Designing a minibinder against a Campylobacterales restriction endonuclease

The target is a restriction endonuclease from Campylobacterales: MDFTQEKDLQNEIANNQSLQRDICGLLDMDFYQTKFHKETKFINGITADFTLFEKDRIKALMECKGGNIGVTDYVRGIGQIFQYEYFAERGLSVRDYEFYPLCEFSSVYIFPDSVLRNNEFNIGLFKYPQTKKILEVNSHSLAVRLIDENEFAKYAGGG

The starting binder is: GYEERWEEFKEEFEEYFEEEIEKLKEEIESNPFLELVLDIDDFRDYFENAFDELEDFYDENFR

The two are predicted to dock like this:
Amino acid sequence: MDFTQEKDLQNEIANNQSLQRDICGLLDMDFYQTKFHKETKFINGITADFTLFEKDRIKALMECKGGNIGVTDYVRGIGQIFQYEYFAERGLSVRDYEFYPLCEFSSVYIFPDSVLRNNEFNIGLFKYPQTKKILEVNSHSLAVRLIDENEFAKYAGGG
Amino acid sequence: GYEERWEEFKEEFEEYFEEEIEKLKEEIESNPFLELVLDIDDFRDYFENAFDELEDFYDENFR
């Protein structure tokens, strides 16, 4: 796979049940009760790439980024997650969809493996606040993994 | 190190934030019902607090 474009990664996630199952496992969610809702719209008109509902409760808000990403894209990704968190925490429903207020959820960034190697500083910033989770998808095998706190020590060292 | 890249990020984030504040004001103008559930000052405080915490994270891990 070539995930240079963000949309290619979004489409793979939307259409690949094995990848969805692996993502659910990493997020401690039951795949068989989880719906990946693509392009969830919030009350102010912004759109999350995916909202993951487990039994009709929001459990995750997910932002996908492609391999061709610049500083403006990182700024918008972080800012969008701040907005998703603000609206979801307050139960402010999406304009066009049912939404369940007062949900506890994870904020998730998901990147192709090429981004992590080349953008360590910007990726490191995505870890804050500590409720955020960073997933890496291998562009060749489609294996997905959770980037944990020990790996951020590598990025914090500038190296 | 990372100080120039952080300053660039910070400047772009401030522009992004002000644009999103203006968009939210426009949404409230087009739908007055939103004033019952949205507080621009609260949204601003949330965003500013989130960014301050991000800057603390940068200071601890990249500076």

All structures and binding changes here are computed predictions, and none has been confirmed by measurement.

The first trial is A50R, in the binder's third helix, where Ala50 touches target Phe82. What happens to predicted binding with A50R is that it goes up. Arg50 keeps the Phe82 contact and forms a salt bridge with target Glu85, which probably outweighs having the target's positive Lys132 nearby. This design becomes the reference, the best so far and the basis for the next trial.

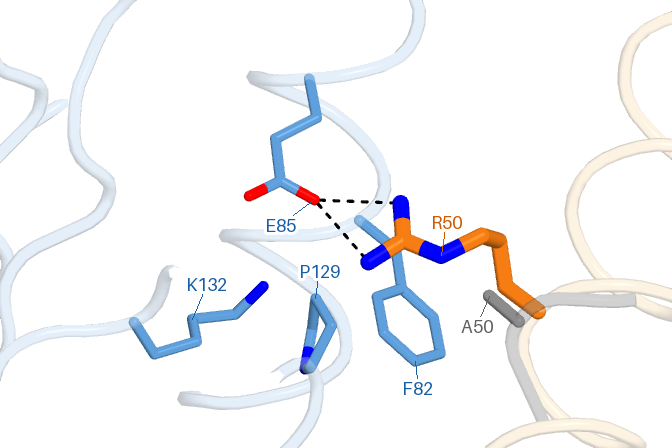
A50R with target Phe82, Glu85 and Lys132, showing the old side chain in gray, the new one in orange and target residues in blue. Only one of the repeated predictions is pictured each time, with dashes for its possible hydrogen bonds; some don't hold up in repeat predictions, and the text doesn't count them.

Trial 2 combines F9I, F47M and N61Y. Phe9, in the binder's first helix, sits against target Val71, Tyr74, Val75 and Ile78. In the third helix, Phe47 meets target Gly79, Phe82 and Gln83, while Asn61 grazes Ala156. Put simply, the combination is predicted to make this binder stick less tightly. Ile9 reaches only target Tyr74 and Leu125, Met47 loses Gly79, and Tyr61 finds no lasting partner. Reduced hydrophobic coverage is plausible, but this trial alone cannot assign blame.

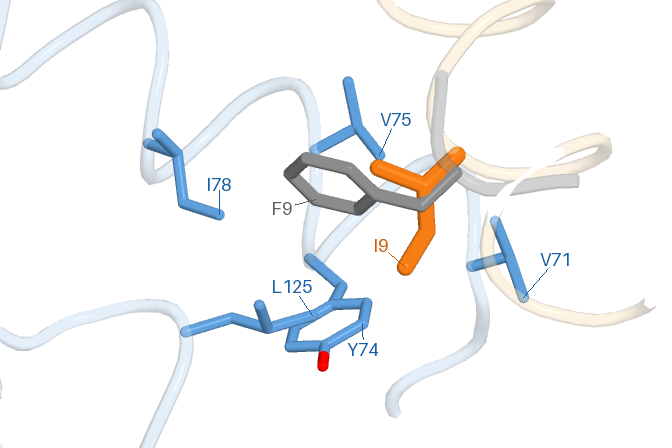
F9I with target Val71, Tyr74, Val75, Ile78 and Leu125.

Trial 3 takes N61Y alone, near the binder's C-terminus, where Asn61 skims target Ala156. I'd call N61Y neutral for predicted binding. The tyrosine now rests on Ala156, but this peripheral contact seems to add little, so the reference keeps Asn61.

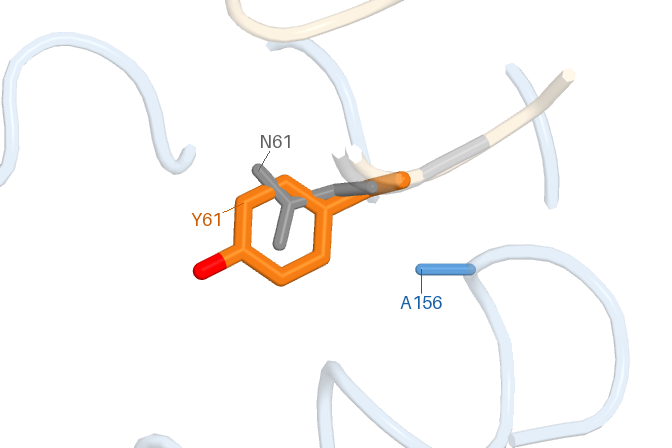
N61Y with target Ala156.

Trial 4 takes F9I alone, replacing the ring that covers target Val71, Tyr74, Val75 and Ile78. If F9I is introduced, binding is expected to weaken. Ile9 touches only Val75, and binder Tyr16 loses its contact with that valine and its hydrogen bond to target Gly79. Isoleucine is hydrophobic too, but probably too short to span this patch. Phe9 stays.

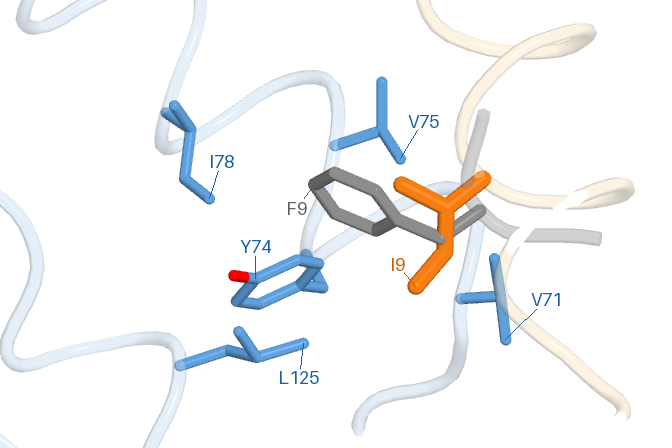
F9I beside target Val71, Tyr74, Val75 and Ile78.

Trial 5 is L54F in the third helix, where Leu54 lies against target Ile78 and Tyr128. The computed binding verdict for L54F: worsened. Phe54 keeps both partners and adds target Leu125, while binder Phe13 loses touch with target Gly79. The contacts don't clearly explain the decline, and Leu54 stays.

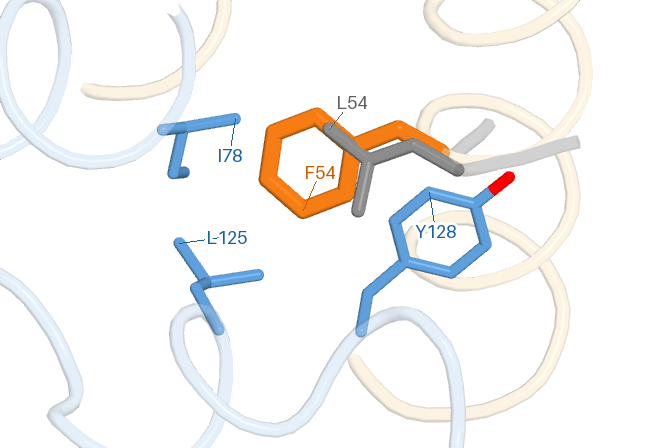
L54F with target Ile78, Leu125 and Tyr128.

Trial 6 puts one replacement in each helix: E12K, L34V and F43K. Binder Glu12 hydrogen-bonds to target Thr72, Leu34 touches target Ile43, and Phe43 lies across target Gln83, Tyr86 and Phe87. For this variant, predicted affinity holds steady. Lys12 loses the hydrogen bond and Val34 keeps Ile43. Lys43 gives up Phe87 but still lies along Gln83 and Tyr86, adding a hydrogen bond to Gln83. Gains and losses may cancel, and the reference is unchanged.

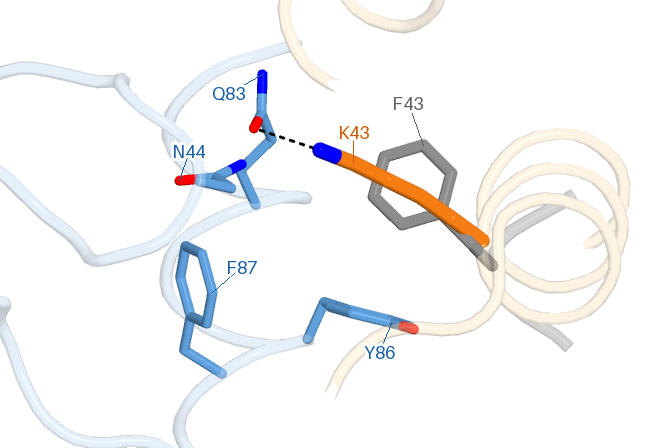
F43K with target Asn44, Gln83, Tyr86 and Phe87.

Trial 7 combines Y2N, F47M and F62L. Tyr2, in the binder's opening loop, touches target Phe121, Ala156 and Gly158 and hydrogen-bonds to the Tyr155 backbone. Binder Phe47 meets target Gly79, Phe82 and Gln83, and Phe62, late in the third helix, meets target Gly124, Leu125 and Ala156. With these replacements, modelled binding goes up.

Asn2 keeps only Phe121, Met47 keeps Phe82 and Gln83, and Leu62 trades Ala156 for Phe121. Binder Leu54 also gains target Phe82. Smaller side chains may let the helices settle better, but the contacts offer no clear explanation and no single replacement can take the credit. All three join A50R in the new reference.

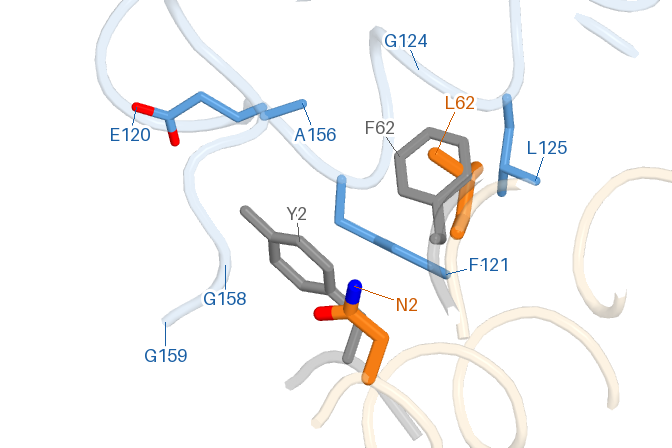
F62L and Y2N with target Phe121, Gly124, Leu125, Ala156 and Gly158.

Trial 8 combines F9I, E12Q and V37S. Binder Phe9 now covers target Leu125 as well as its earlier patch, Glu12 only brushes target Val71, Thr72 and Val75, and Val37 in the second helix touches target Leu92. Put simply, the modelled binder sticks less tightly. Gln12 hydrogen-bonds to Thr72, but Ile9 retains only Val75 and Ser37 hardly reaches the target. Given trial 4, F9I is a likely contributor. None is kept.

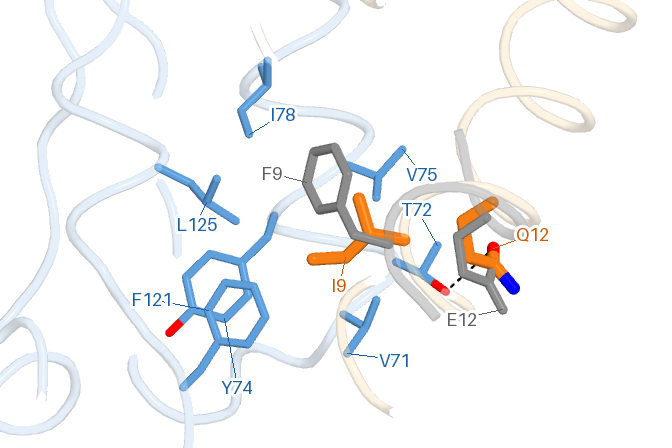
F9I and E12Q with target Val71, Thr72, Val75 and Phe121.

Trial 9 joins F9I and E12Q with N61Y. Binder Phe9 and Glu12 start as in the previous trial, and Asn61 has no stable target contact. I'd call this set a heavy loser for predicted binding. Ile9 and Gln12 each touch only target Val75, Tyr61 gains nothing, and binder Asn2 and Trp6 come away from target Phe121. Losing the Phe9 ring probably hurts again, though the contacts don't account for the size of the drop.

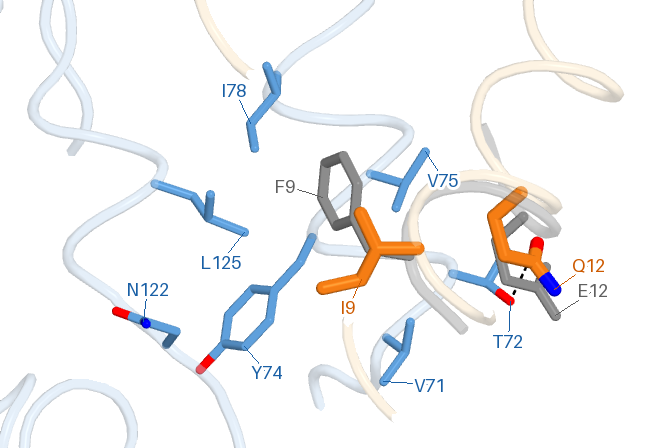
F9I and E12Q with target Thr72, Tyr74, Val75 and Leu125.

Trial 10 is F33Y in the second helix, where Phe33 makes no consistent contact with the target. If F33Y is introduced, binding is predicted to stay about the same. Tyr33 is equally unengaged, so its added hydroxyl presumably has nothing to offer the interface. The reference stands.

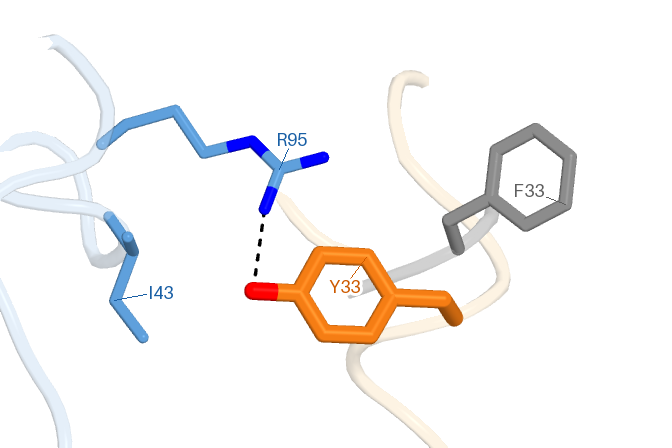
F33Y with target Ile43 and Arg95.

Trial 11 is F57S in the third helix, where Phe57 leans on target Lys127 and Tyr128. The predicted binding verdict for F57S: greatly worsened. Ser57 holds neither partner, and binder Leu62 loses target Phe121. A small polar side chain probably cannot replace a ring that covers both a tyrosine and the hydrocarbon part of a lysine. Phe57 stays.

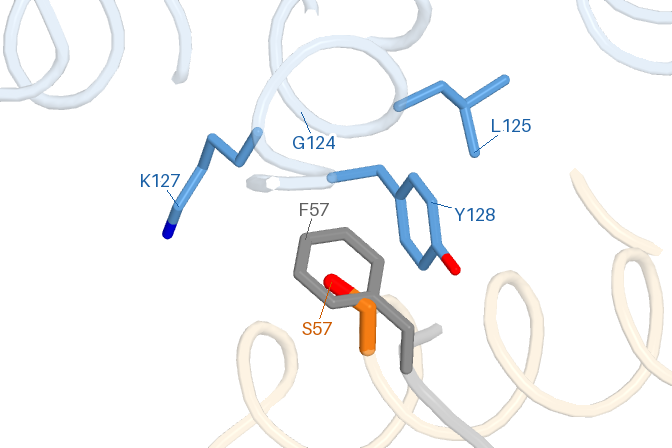
F57S with target Gly124, Leu125, Lys127 and Tyr128.

Trial 12 combines L24I, Y46L and R50H. Leu24, in the first helix, touches target Asn44. Tyr46, in the third, lies against target Tyr86 and Glu89, hydrogen-bonding to Glu89 and the Tyr86 backbone, while Arg50 touches target Phe82 and pairs with Glu85. For this variant, computed affinity declines sharply. Ile24 only grazes Asn44, Leu46 keeps just Tyr86, and His50 keeps just Phe82. The lost hydrogen bonds and salt bridge are likely causes, though their shares can't be separated.

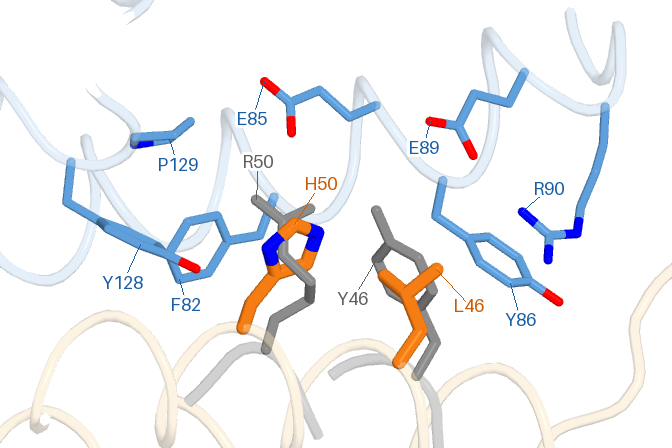
Y46L and R50H with target Phe82, Glu85, Tyr86 and Glu89.

Trial 13 is F9I alone on the current reference, whose Phe9 spans target Val71, Tyr74, Val75, Ile78 and Leu125. What happens to predicted binding is that it goes down. Ile9 keeps only Val75, and binder Trp6 loses target Phe121. The same result on two references suggests that this patch needs the breadth of the ring.

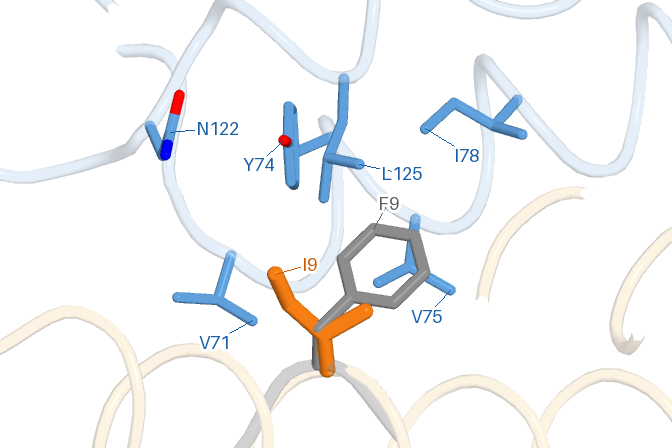
F9I with target Val71, Tyr74, Val75, Ile78, Asn122 and Leu125.

Trial 14 is F43P, early in the third helix, where Phe43 rests on target Gln83 and Tyr86. Put simply, F43P is expected to loosen the binder's grip. Pro43 keeps only Tyr86, and binder Tyr46 loses its hydrogen bond to that residue's backbone. Lysine was tolerated here alongside other replacements, so proline's short reach or its strain on the helix may matter more than the missing aromatic ring.

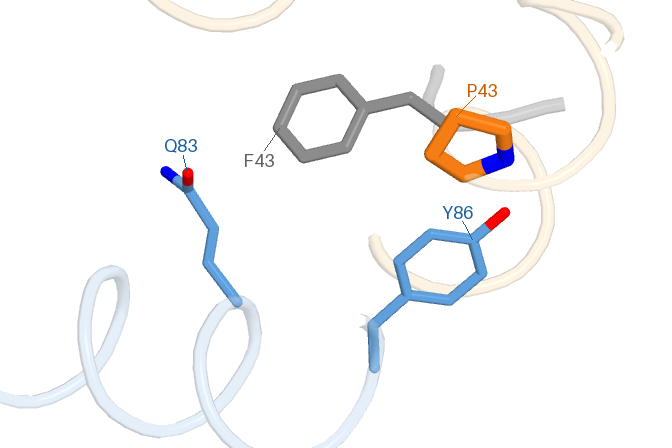
F43P with target Gln83 and Tyr86.

Trial 15 combines F9V, L34W and Y46M. Binder Phe9 covers the patch around target Val75, Leu34 touches target Ile43, and Tyr46 hydrogen-bonds to target Glu89 and the Tyr86 backbone. I'd call this set a major loser for modelled binding. Val9 reaches only Val75, Trp34 still meets Ile43, and Met46 touches target Phe82 and Tyr86 without hydrogen bonds. The losses at positions 9 and 46 probably add up.

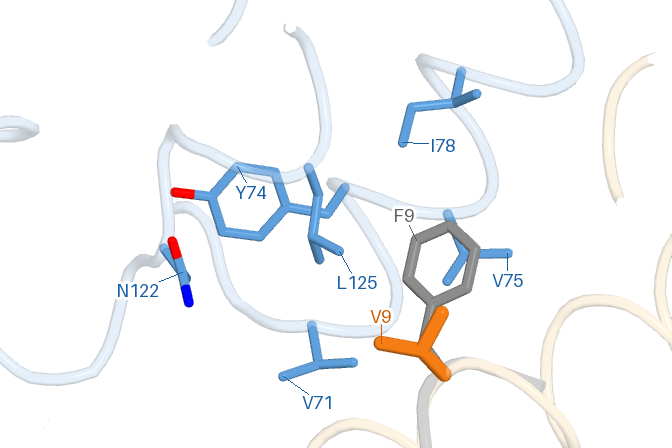
F9V with target Val71, Tyr74, Val75, Ile78 and Leu125.

Trial 16 is R50Y, replacing the arginine that lies on target Phe82 and pairs with Glu85. If R50Y is introduced, predicted binding weakens greatly. Tyr50 touches target Phe82 and Pro129, but the salt bridge is gone. Alanine, histidine and tyrosine all reach Phe82 from here, so arginine's advantage probably lies in carrying a positive charge out to Glu85.

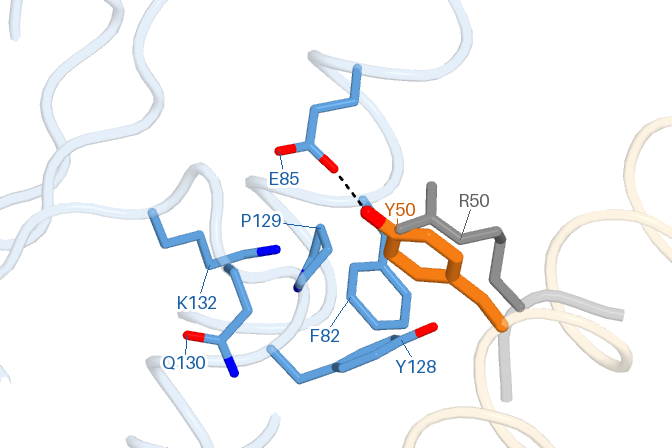
R50Y with target Phe82, Glu85, Pro129 and Lys132.

Trial 17 combines Y16Q, L34D and M47W. Tyr16, in the first helix, lies over target Val75, Arg76 and Gly79, hydrogen-bonding to Gln83 and the backbones of Gly79 and Gln80. Binder Leu34 touches target Ile43, and Met47 touches target Phe82 and Gln83. For this variant, predicted affinity declines steeply. Gln16 bonds instead to the target backbone at Thr72 and Arg76, Asp34 leaves Ile43, and Trp47 adds Gly79. Losing the tyrosine's network and putting a charge by a hydrophobic residue are both plausible costs, but neither is isolated.

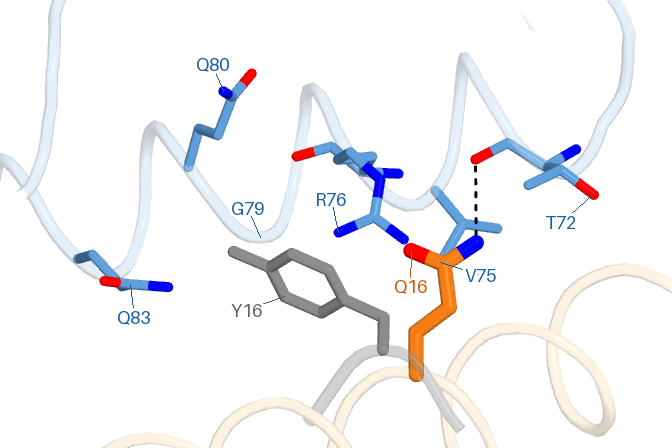
Y16Q with target Thr72, Val75, Arg76, Gly79, Gln80 and Gln83.

Trial 18 combines E20L, L34I and E53Y. Glu20, in the first helix, hydrogen-bonds to target Gln83, Leu34 touches target Ile43, and Glu53, in the third helix, both touches and hydrogen-bonds to target Tyr128. The computed binding verdict: worsened. Leu20 and Tyr53 meet the same partners without hydrogen bonds, Ile34 scarcely reaches Ile43, and binder Tyr16 loses its bonds to the target backbone. Nonpolar contact seems a poor substitute for these polar links, though no one replacement can be blamed.

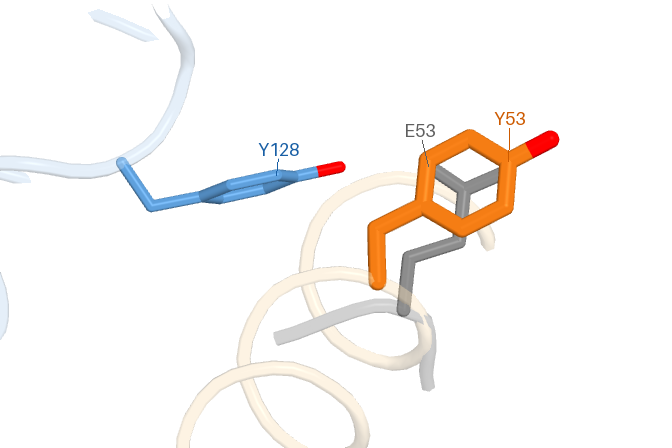
E53Y with target Tyr128.

The best design overall is the reference from trial 7, carrying Y2N, F47M, A50R and F62L. It is predicted to bind far better than the start, with a confidently modelled interface.

Its sequence is: GNEERWEEFKEEFEEYFEEEIEKLKEEIESNPFLELVLDIDDFRDYMENRFDELEDFYDENLR

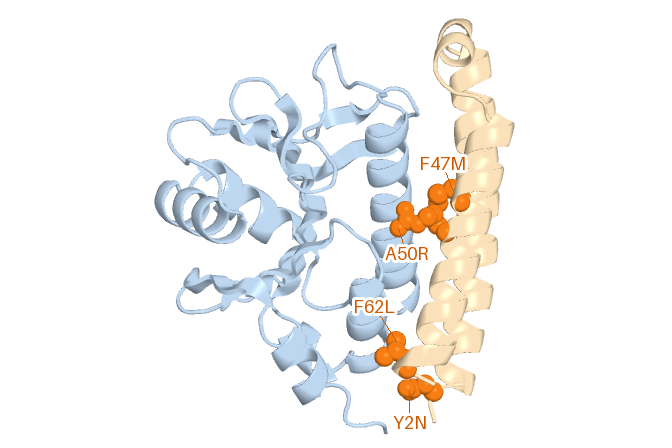
The final complex, with the target pale blue, the binder pale orange and side chains that differ from the start as orange spheres.

For this target, the predictions favor broad aromatic side chains at two binder positions: Phe9 on the target's hydrophobic patch of Val71, Tyr74, Val75, Ile78 and Leu125, and Phe57 against target Lys127 and Tyr128. They also favor a long, positive Arg50 reaching target Glu85, and leucine over phenylalanine at binder position 54. Single replacements support each of these.

With less certainty, since the evidence comes from combinations, they favor keeping the binder's hydrogen-bonding residues: Tyr16 and Glu20 around target Gln83, Tyr46 at target Tyr86 and Glu89, and Glu53 at target Tyr128. The smaller binder residues Asn2, Met47 and Leu62 are favored as a group, while tyrosine at position 33 or 61 makes little difference.

The predictions argue against shrinking binder Phe9 or Phe57, putting proline at position 43, and trading a salt bridge or well-placed hydrogen bond for nonpolar contact alone.